The target was the small ribosomal subunit protein eS24 from Candidatus Hadarchaeia.

Target sequence: MKVEIIKKVENPLLQRTEISFKADHTGGPTPKRSEVREQLAKLLGISEELVVIEKLASTHGQQIARGIARAYKDVEQLKRLEPEYLLTRGMPKAEATKSEGKKEEEIKKGK

Starting minibinder sequence: GDDDEPYFDLSVLTKDRIYTARISRSEPYARVMAAIARQLAKKGVKRAAFKAERPEDVRRILEALRKQKGKPPQVGTGDAKDFTAEDYRLVQ

Co-folded model of the target and the binder:
């Protein structure tokens, strides 16, 4: 998988960078958000905890996925601006929150 | 404009310069505007005007700004009538 940054726009008022990217996954599976996030962090020279993937979508008929990400200068600003679902969406999910009710040997929910 | 575009560019016109912020149409405007207001206050900006390609984007931004807490800069309608094209270009 090869990730390329298409466009990088700084947002000084939001203390973040807007990123448009593509991921060429010819000969491989559709890339996961965690894999793209790691590669973008490498390209940007920052910790992957400072990168959020907003969108990652496969292109019909091509082995290219395109997306949008944001890179921050610190985690506090990232947590302030990003909705929680984007912060958890690209990460290995710890065991689902154990609702206090009945613990079930249930595994797969509609996720 | 592209109605399907997931982002819009917000121009923030101040006395000294114009700042640009790219904002996703799907992100929470209240959080975004709170962060913008904080940064403008940190930069000592007392008065700002807001401009975007679509009037509804400007209206929603101003509404979100009005709801943020603290001491935001005074906000005028920052369309071209309040600032010259040269003021607008100084920061870009």

All structures and outcomes here were predicted by computer, and none was confirmed by experiment.

The first candidate carried D4W, replacing a binder loop aspartate that had no stable contact with the target. It ranked better and became the parent sequence. Trp4 lay against target Ile19 and Ser20, suggesting that its broad indole ring made use of an uncovered strand surface.

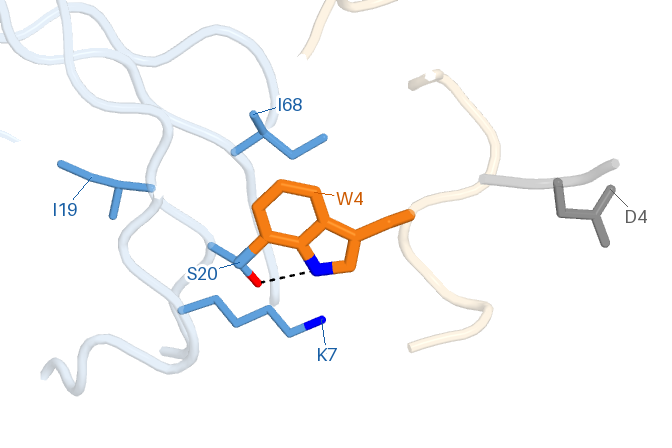
D4W near target Lys7, Ile19, Ser20 and Ile68, with the earlier binder overlaid on the new pose (old side chain gray, new one orange, target residues blue). The close-ups each come from a single predicted structure, whose polar contacts are dashed; a bond that most other predictions lack is treated as absent in the text.

Q39L altered the binder's first helix, where Gln39 rested against target Leu13 and Gln15. Predicted binding was greatly reduced, and the replacement was dropped. The binder could no longer be placed reliably on the target. Leucine cannot form side-chain hydrogen bonds, so this site may need a polar group.

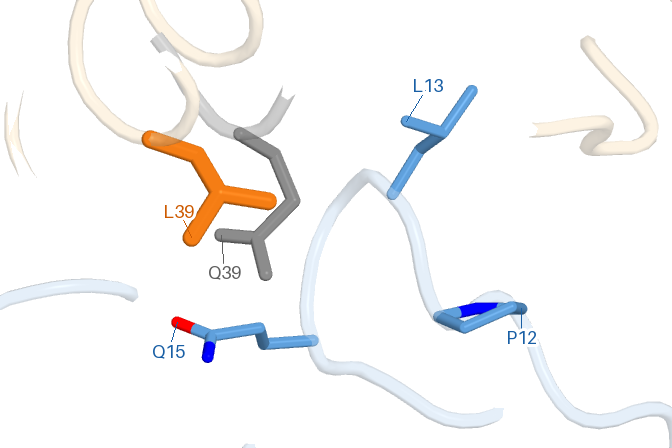
Q39L beside target Pro12, Leu13 and Gln15.

In the binder's second strand, R22Q replaced an arginine that touched target Glu18, made a backbone hydrogen bond to Asn11 and lay near the similarly charged Lys7. The candidate ranked worse. Its modelled placement was uncertain, but losing the positive charge beside Glu18 may have outweighed any relief from repulsion by Lys7.

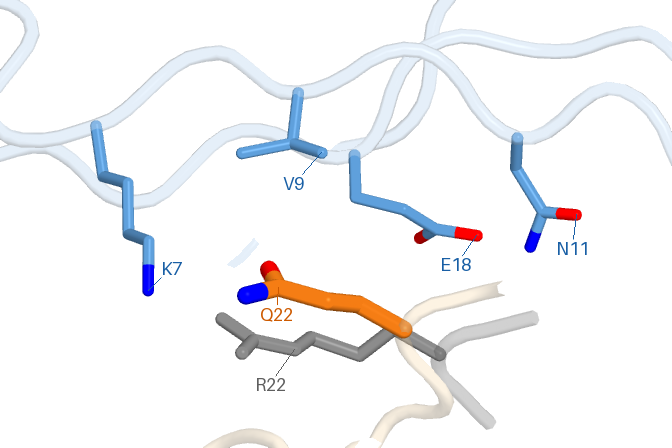
R22Q with target Lys7, Val9, Asn11 and Glu18.

S26K exchanged a binder loop serine that hydrogen-bonded to target Glu54. Predicted binding was improved, and the replacement was kept. Lys26 had no lasting partner, but binder Arg22 now reached target Val9, and binder Lys43 reached target Leu13. The benefit may therefore have come indirectly, through a small shift in how the binder sat.

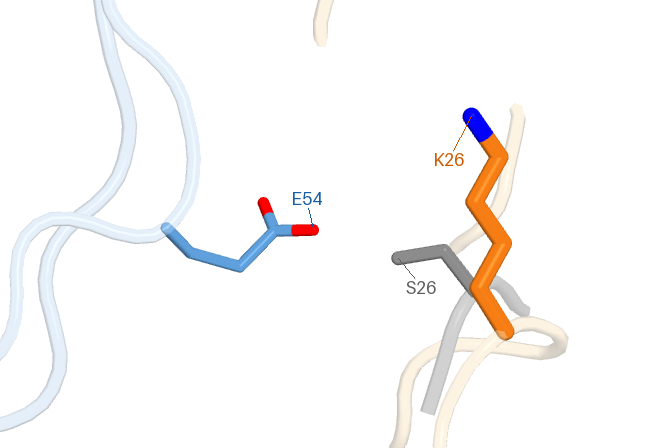
S26K and target Glu54.

W4D restored the original aspartate in place of the tryptophan, which now covered target Ser20 and Ile68. This was a far poorer predicted binder. Asp4 made no stable contact, and hydrogen bonds vanished from binder Asp3 to target Lys55 and from binder Tyr7 to target Glu54 and Arg70. New contacts by binder Pro6 and Ser24 did not compensate. The tryptophan probably anchored the surrounding segment.

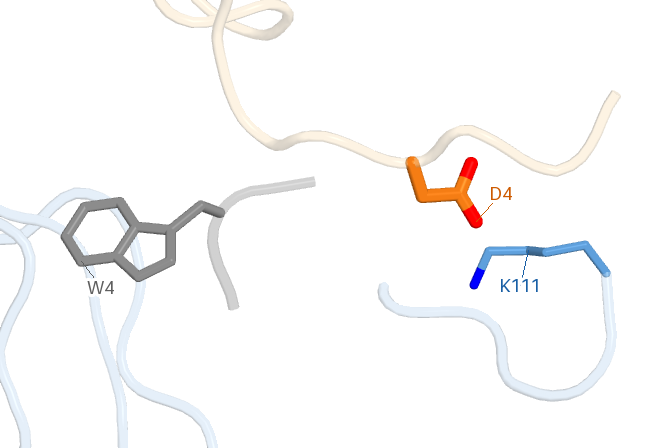
W4D with target Lys111, the earlier binder overlaid on the new pose.

E27Q neutralized a binder loop glutamate that formed a salt bridge with target Arg16 and leaned on Arg70. The change was predicted to weaken binding. Gln27 still touched Arg70 and hydrogen-bonded to Arg16 and the backbone of target Leu81, while binder Arg31 lost its packing against Leu81. Between two arginines, neutral hydrogen bonds were apparently a poor substitute for a negative charge.

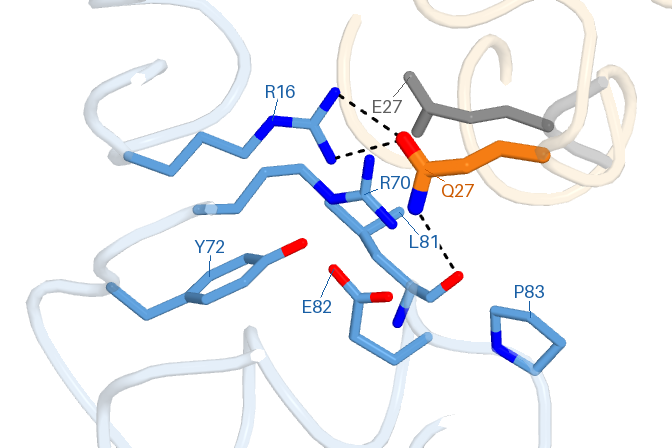
E27Q among target Arg16, Arg70, Leu81 and Glu82.

R22N put a short amide in place of binder Arg22, which lay across target Val9 and Glu18. It ranked worse than the parent sequence. Asn22 preserved the backbone bond to target Asn11 and the contact with Glu18 but fell short of Val9. Together with the glutamine result, this suggested a role for length, positive charge or both.

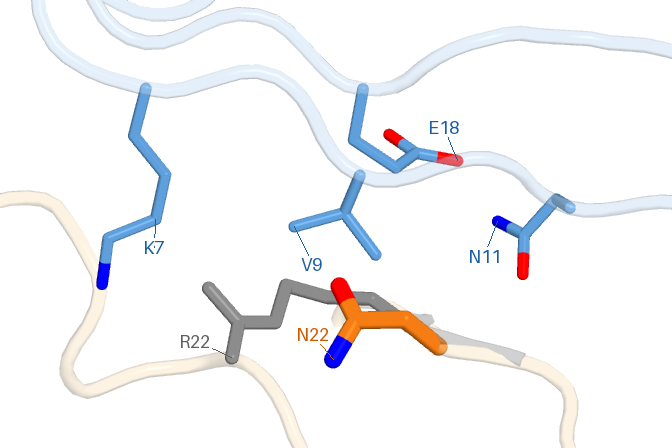
R22N with target Lys7, Val9, Asn11 and Glu18.

A35T enlarged an alanine in the binder's first helix that only grazed target Leu13, Leu14, Gln77 and Leu81. Predicted binding was essentially unchanged, and the parent sequence retained alanine. Thr35 fitted against Leu14 and Leu81, but the added packing may have been offset by threonine's lower preference for helices.

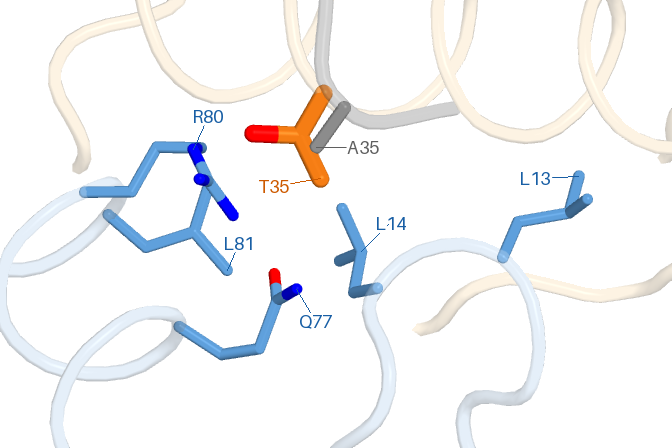
A35T facing target Leu13, Leu14, Gln77 and Leu81.

D3Y+W4Q changed adjacent binder loop residues. Asp3 held target Lys55 through a salt bridge and a backbone hydrogen bond, while Trp4 covered target Ser20 and Ile68. The pair was predicted to be severely damaging. Neither new residue engaged the target steadily, and binder Tyr7 lost its hydrogen bonds. The resemblance to W4D implicated the missing indole, although the two replacements were not separated.

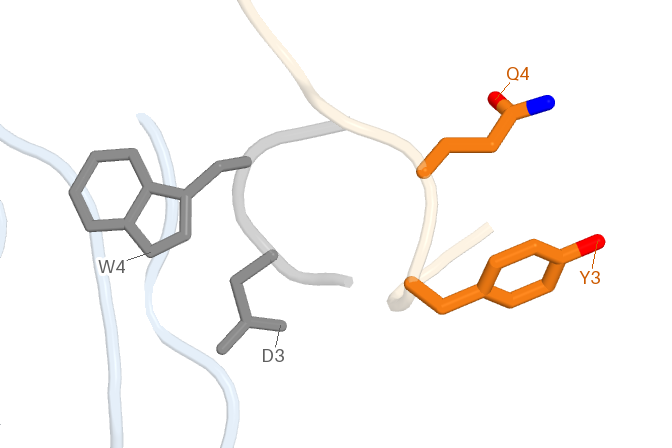
D3Y+W4Q, with the earlier binder overlaid on the new pose.

W4L+R38E replaced the same tryptophan along with binder Arg38, a helix residue close to the positive charge of target Arg80. The candidate ranked far worse. Glu38 did form a salt bridge with Arg80, but Leu4 found no stable contact, and binder Asp3 and Tyr7 lost their hydrogen bonds. The new charge pair seemingly could not make up for a detached loop.

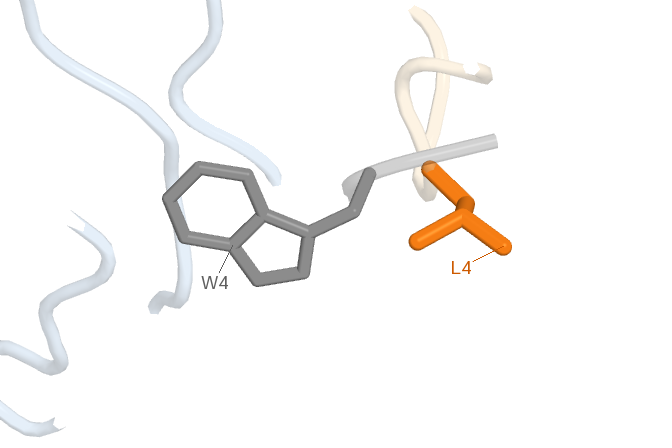
W4L, with the earlier binder overlaid on the new pose.

V32F introduced an aromatic ring into the binder's first helix, where Val32 met target Leu14. Predicted binding was sharply reduced. No dependable arrangement of the complex emerged, so crowding by the larger side chain was only a plausible explanation.

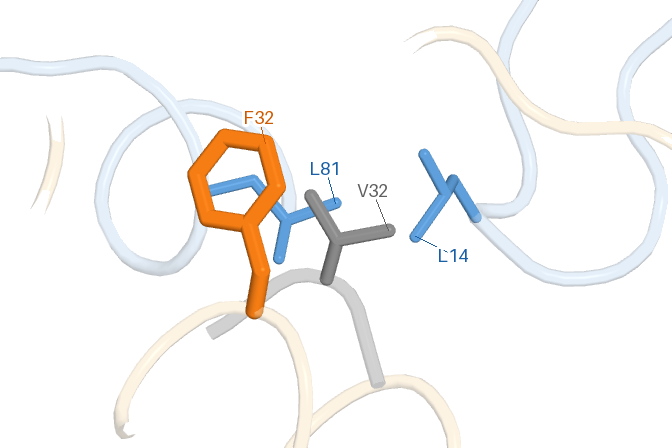
V32F beside target Leu14 and Leu81.

V32S substituted a small polar residue for that valine against target Leu14. This candidate also ranked far worse, again without a reliable placement. Serine presumably offered the leucine too little nonpolar surface. The two results pointed to a site sensitive to both size and hydrophobicity.

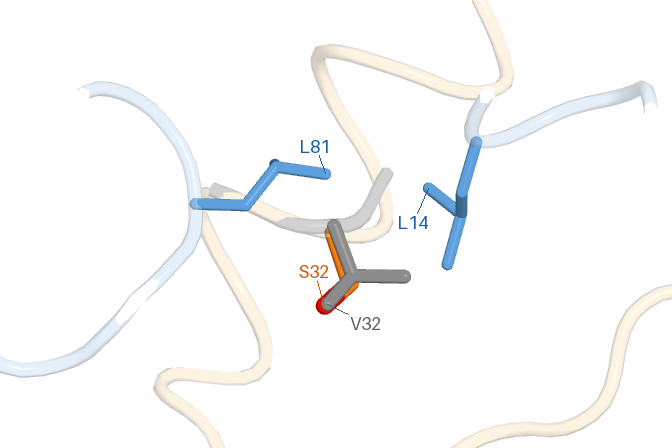
V32S beside target Leu14 and Leu81.

W4Q+E27D removed the binder's indole from target Ser20 and Ile68 and shortened the glutamate that met target Arg16 and Arg70. The combination was predicted to weaken binding greatly. Asp27 kept the salt bridge to Arg16 but no longer rested on Arg70, and Gln4 had no steady partner. Loss of the tryptophan could have accounted for much of the decline, leaving the effect of the shorter acid unresolved.

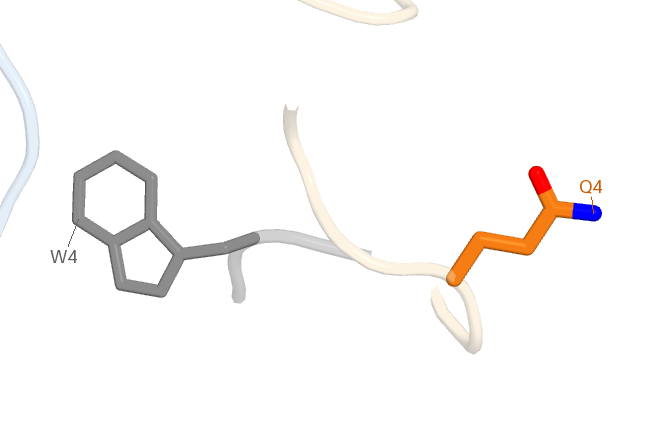
W4Q, with the earlier binder overlaid on the new pose.

Q39T+P73Y changed binder Gln39, which touched target Leu13 and hydrogen-bonded to Gln15, and binder Pro73, a fourth-strand residue without stable target contact. The pair was predicted to be advantageous, and both replacements entered the parent sequence. Thr39 lay against Leu13 and hydrogen-bonded to its backbone, while binder Ala35 settled against target Leu81. Threonine offered a hydroxyl that leucine had lacked, which may explain their different fates. Tyr73 stayed out of contact, though it could have contributed through the binder's fold.

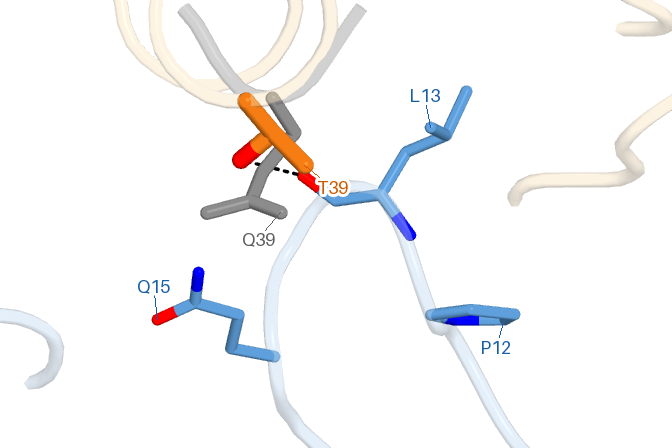
Q39T beside target Pro12, Leu13 and Gln15.

A21T+R22K altered the binder's second strand, where Ala21 brushed target Asn11 and Arg22 engaged target Val9, Asn11 and Glu18. The result was a poorer predicted binder. Thr21 packed against Asn11 and hydrogen-bonded to it, but Lys22 made only glancing contacts and lacked the backbone bond. The threonine may have disturbed the strand's alignment, although either replacement could have been responsible.

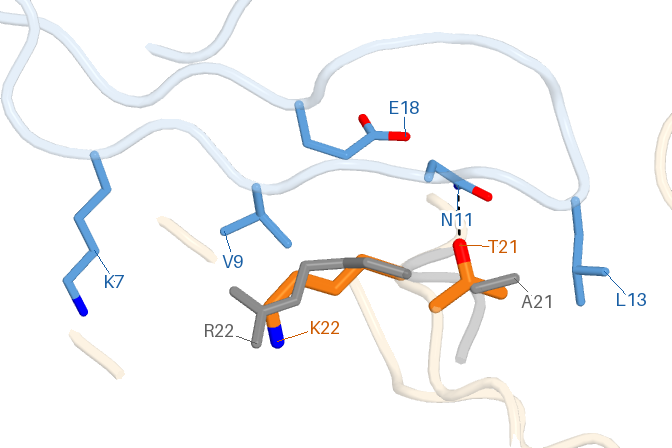
A21T+R22K with target Val9, Asn11, Leu13 and Glu18.

G1A+W4Y changed the binder's terminal glycine, which had no steady contact, and Trp4, now spread over target Val9, Glu18, Ser20 and Ile68. The candidate ranked far worse. Neither Ala1 nor Tyr4 held on to the target. Assuming the terminal change mattered little, even another aromatic residue could not stand in for the larger indole.

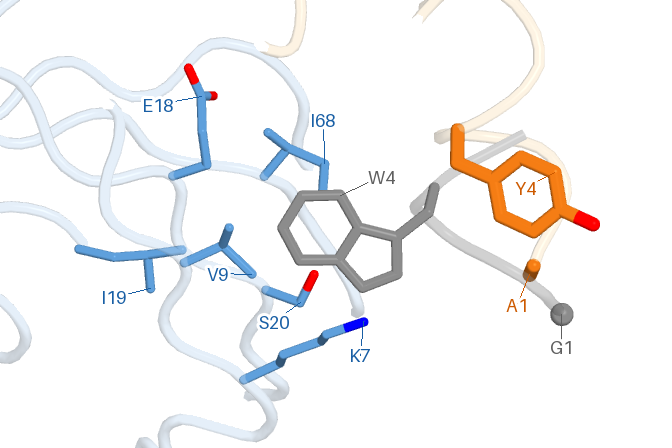
G1A+W4Y with target Val9, Glu18, Ser20 and Ile68.

R31K replaced an arginine in the binder's first helix that lay along target Leu81 and hydrogen-bonded to the backbone of Glu82. Predicted binding was reduced despite the conserved charge. Lys31 only skimmed target Arg80 and Leu81, and binder Ala35 lost its packing against Leu81. The reach and hydrogen-bonding geometry of the guanidinium group probably mattered here.

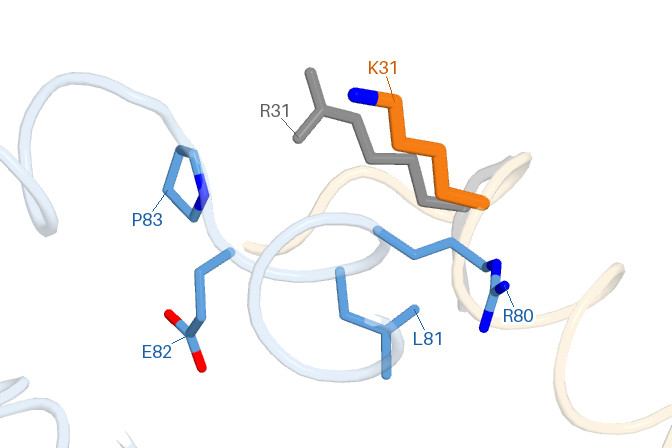
R31K near target Arg80, Leu81, Glu82 and Pro83.

E5Y+R22K replaced a binder loop glutamate without stable contacts, together with the arginine lying on target Val9 and Glu18. This was predicted to strengthen binding, and both replacements were kept. Tyr5 made a backbone hydrogen bond to target Lys55 as binder Asp3 gave up its own. Lys22 retained the Val9 contact and the backbone bond to target Asn11, while binder Tyr7 engaged Glu18 and binder Ala21 met target Leu13. Since R22K had also appeared in a poorer candidate, the gain seemed to depend on Tyr5 or on the combination.

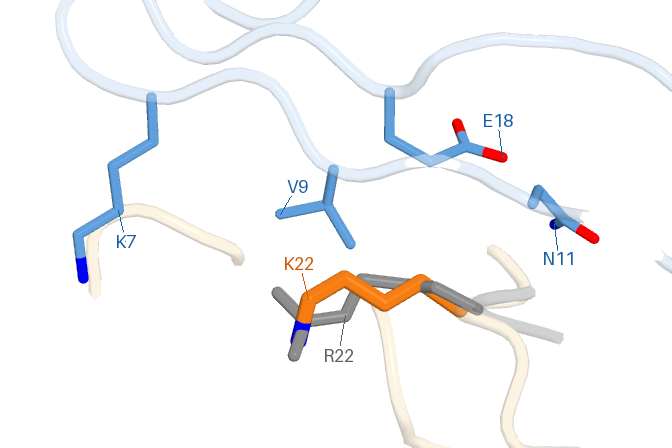
R22K with target Lys7, Val9, Asn11 and Glu18.

D3A+L40G trimmed binder Asp3, in light contact with target Ser20, Lys55 and Ile68, and binder Leu40, a helix residue just reaching target Leu13. The pair was predicted to be highly damaging, and no reliable complex was obtained. Such faint contacts did not explain the result. Glycine may have destabilized the first helix, but its effect was not isolated.

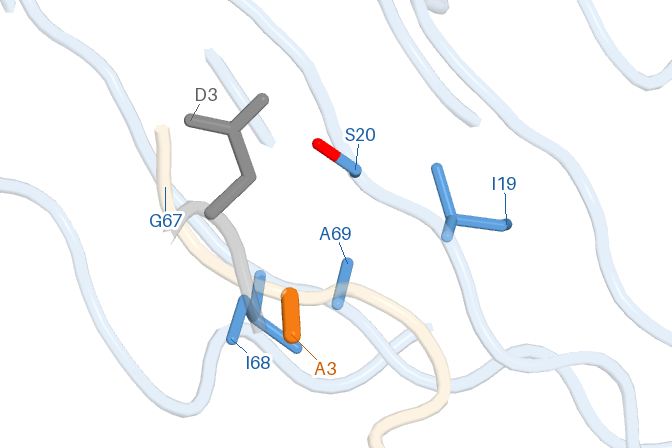
D3A near target Ile19, Ser20 and Ile68, with the candidate overlaid on the earlier design's pose.

The best design overall carried D4W+E5Y+R22K+S26K+Q39T+P73Y. It ranked far better than the starting minibinder, and its interface was predicted with confidence.

Final sequence: GDDWYPYFDLSVLTKDRIYTAKISRKEPYARVMAAIARTLAKKGVKRAAFKAERPEDVRRILEALRKQKGKPYQVGTGDAKDFTAEDYRLVQ

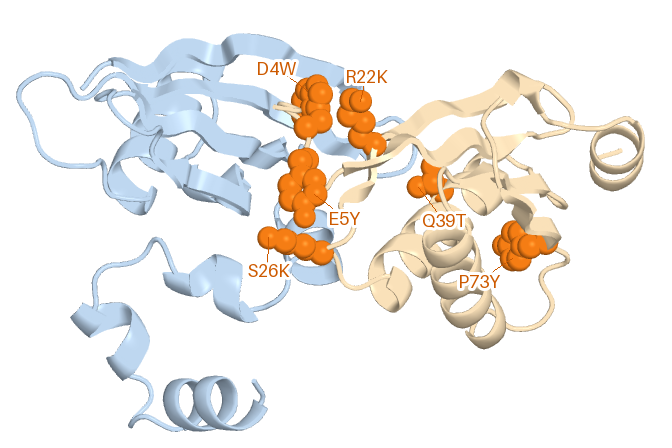
The final complex, with the target pale blue, the binder pale orange and side chains that differ from the start shown as orange spheres.

Along the target's strands, the predictions favored a tryptophan at binder position 4, covering target Lys7, Val9, Glu18, Ile19, Ser20 and Ile68. Hydrogen bonds surrounded this anchor, from binder Tyr7 to target Glu18, Glu54 and Arg70, and through the backbone between binder Tyr5 and target Lys55. Binder position 22 did best with a long, positive side chain beside target Val9 and Asn11, either arginine or, in the company of Tyr5, lysine.

Around the target loop bearing Leu13 and Leu14, the favored binder offered nonpolar surfaces from Val12, Tyr19, Ala21, Val32 and Ile36, with a side chain capable of hydrogen bonding at position 39. The predictions also preferred a glutamate at binder position 27, between target Arg16 and Arg70, and an arginine at position 31, against target Leu81 and Glu82. They argued against removing Trp4, placing a bulky or small polar residue at 32, neutralizing 22 or 27, and using leucine at 39, lysine at 31 or, less certainly, glycine at 40.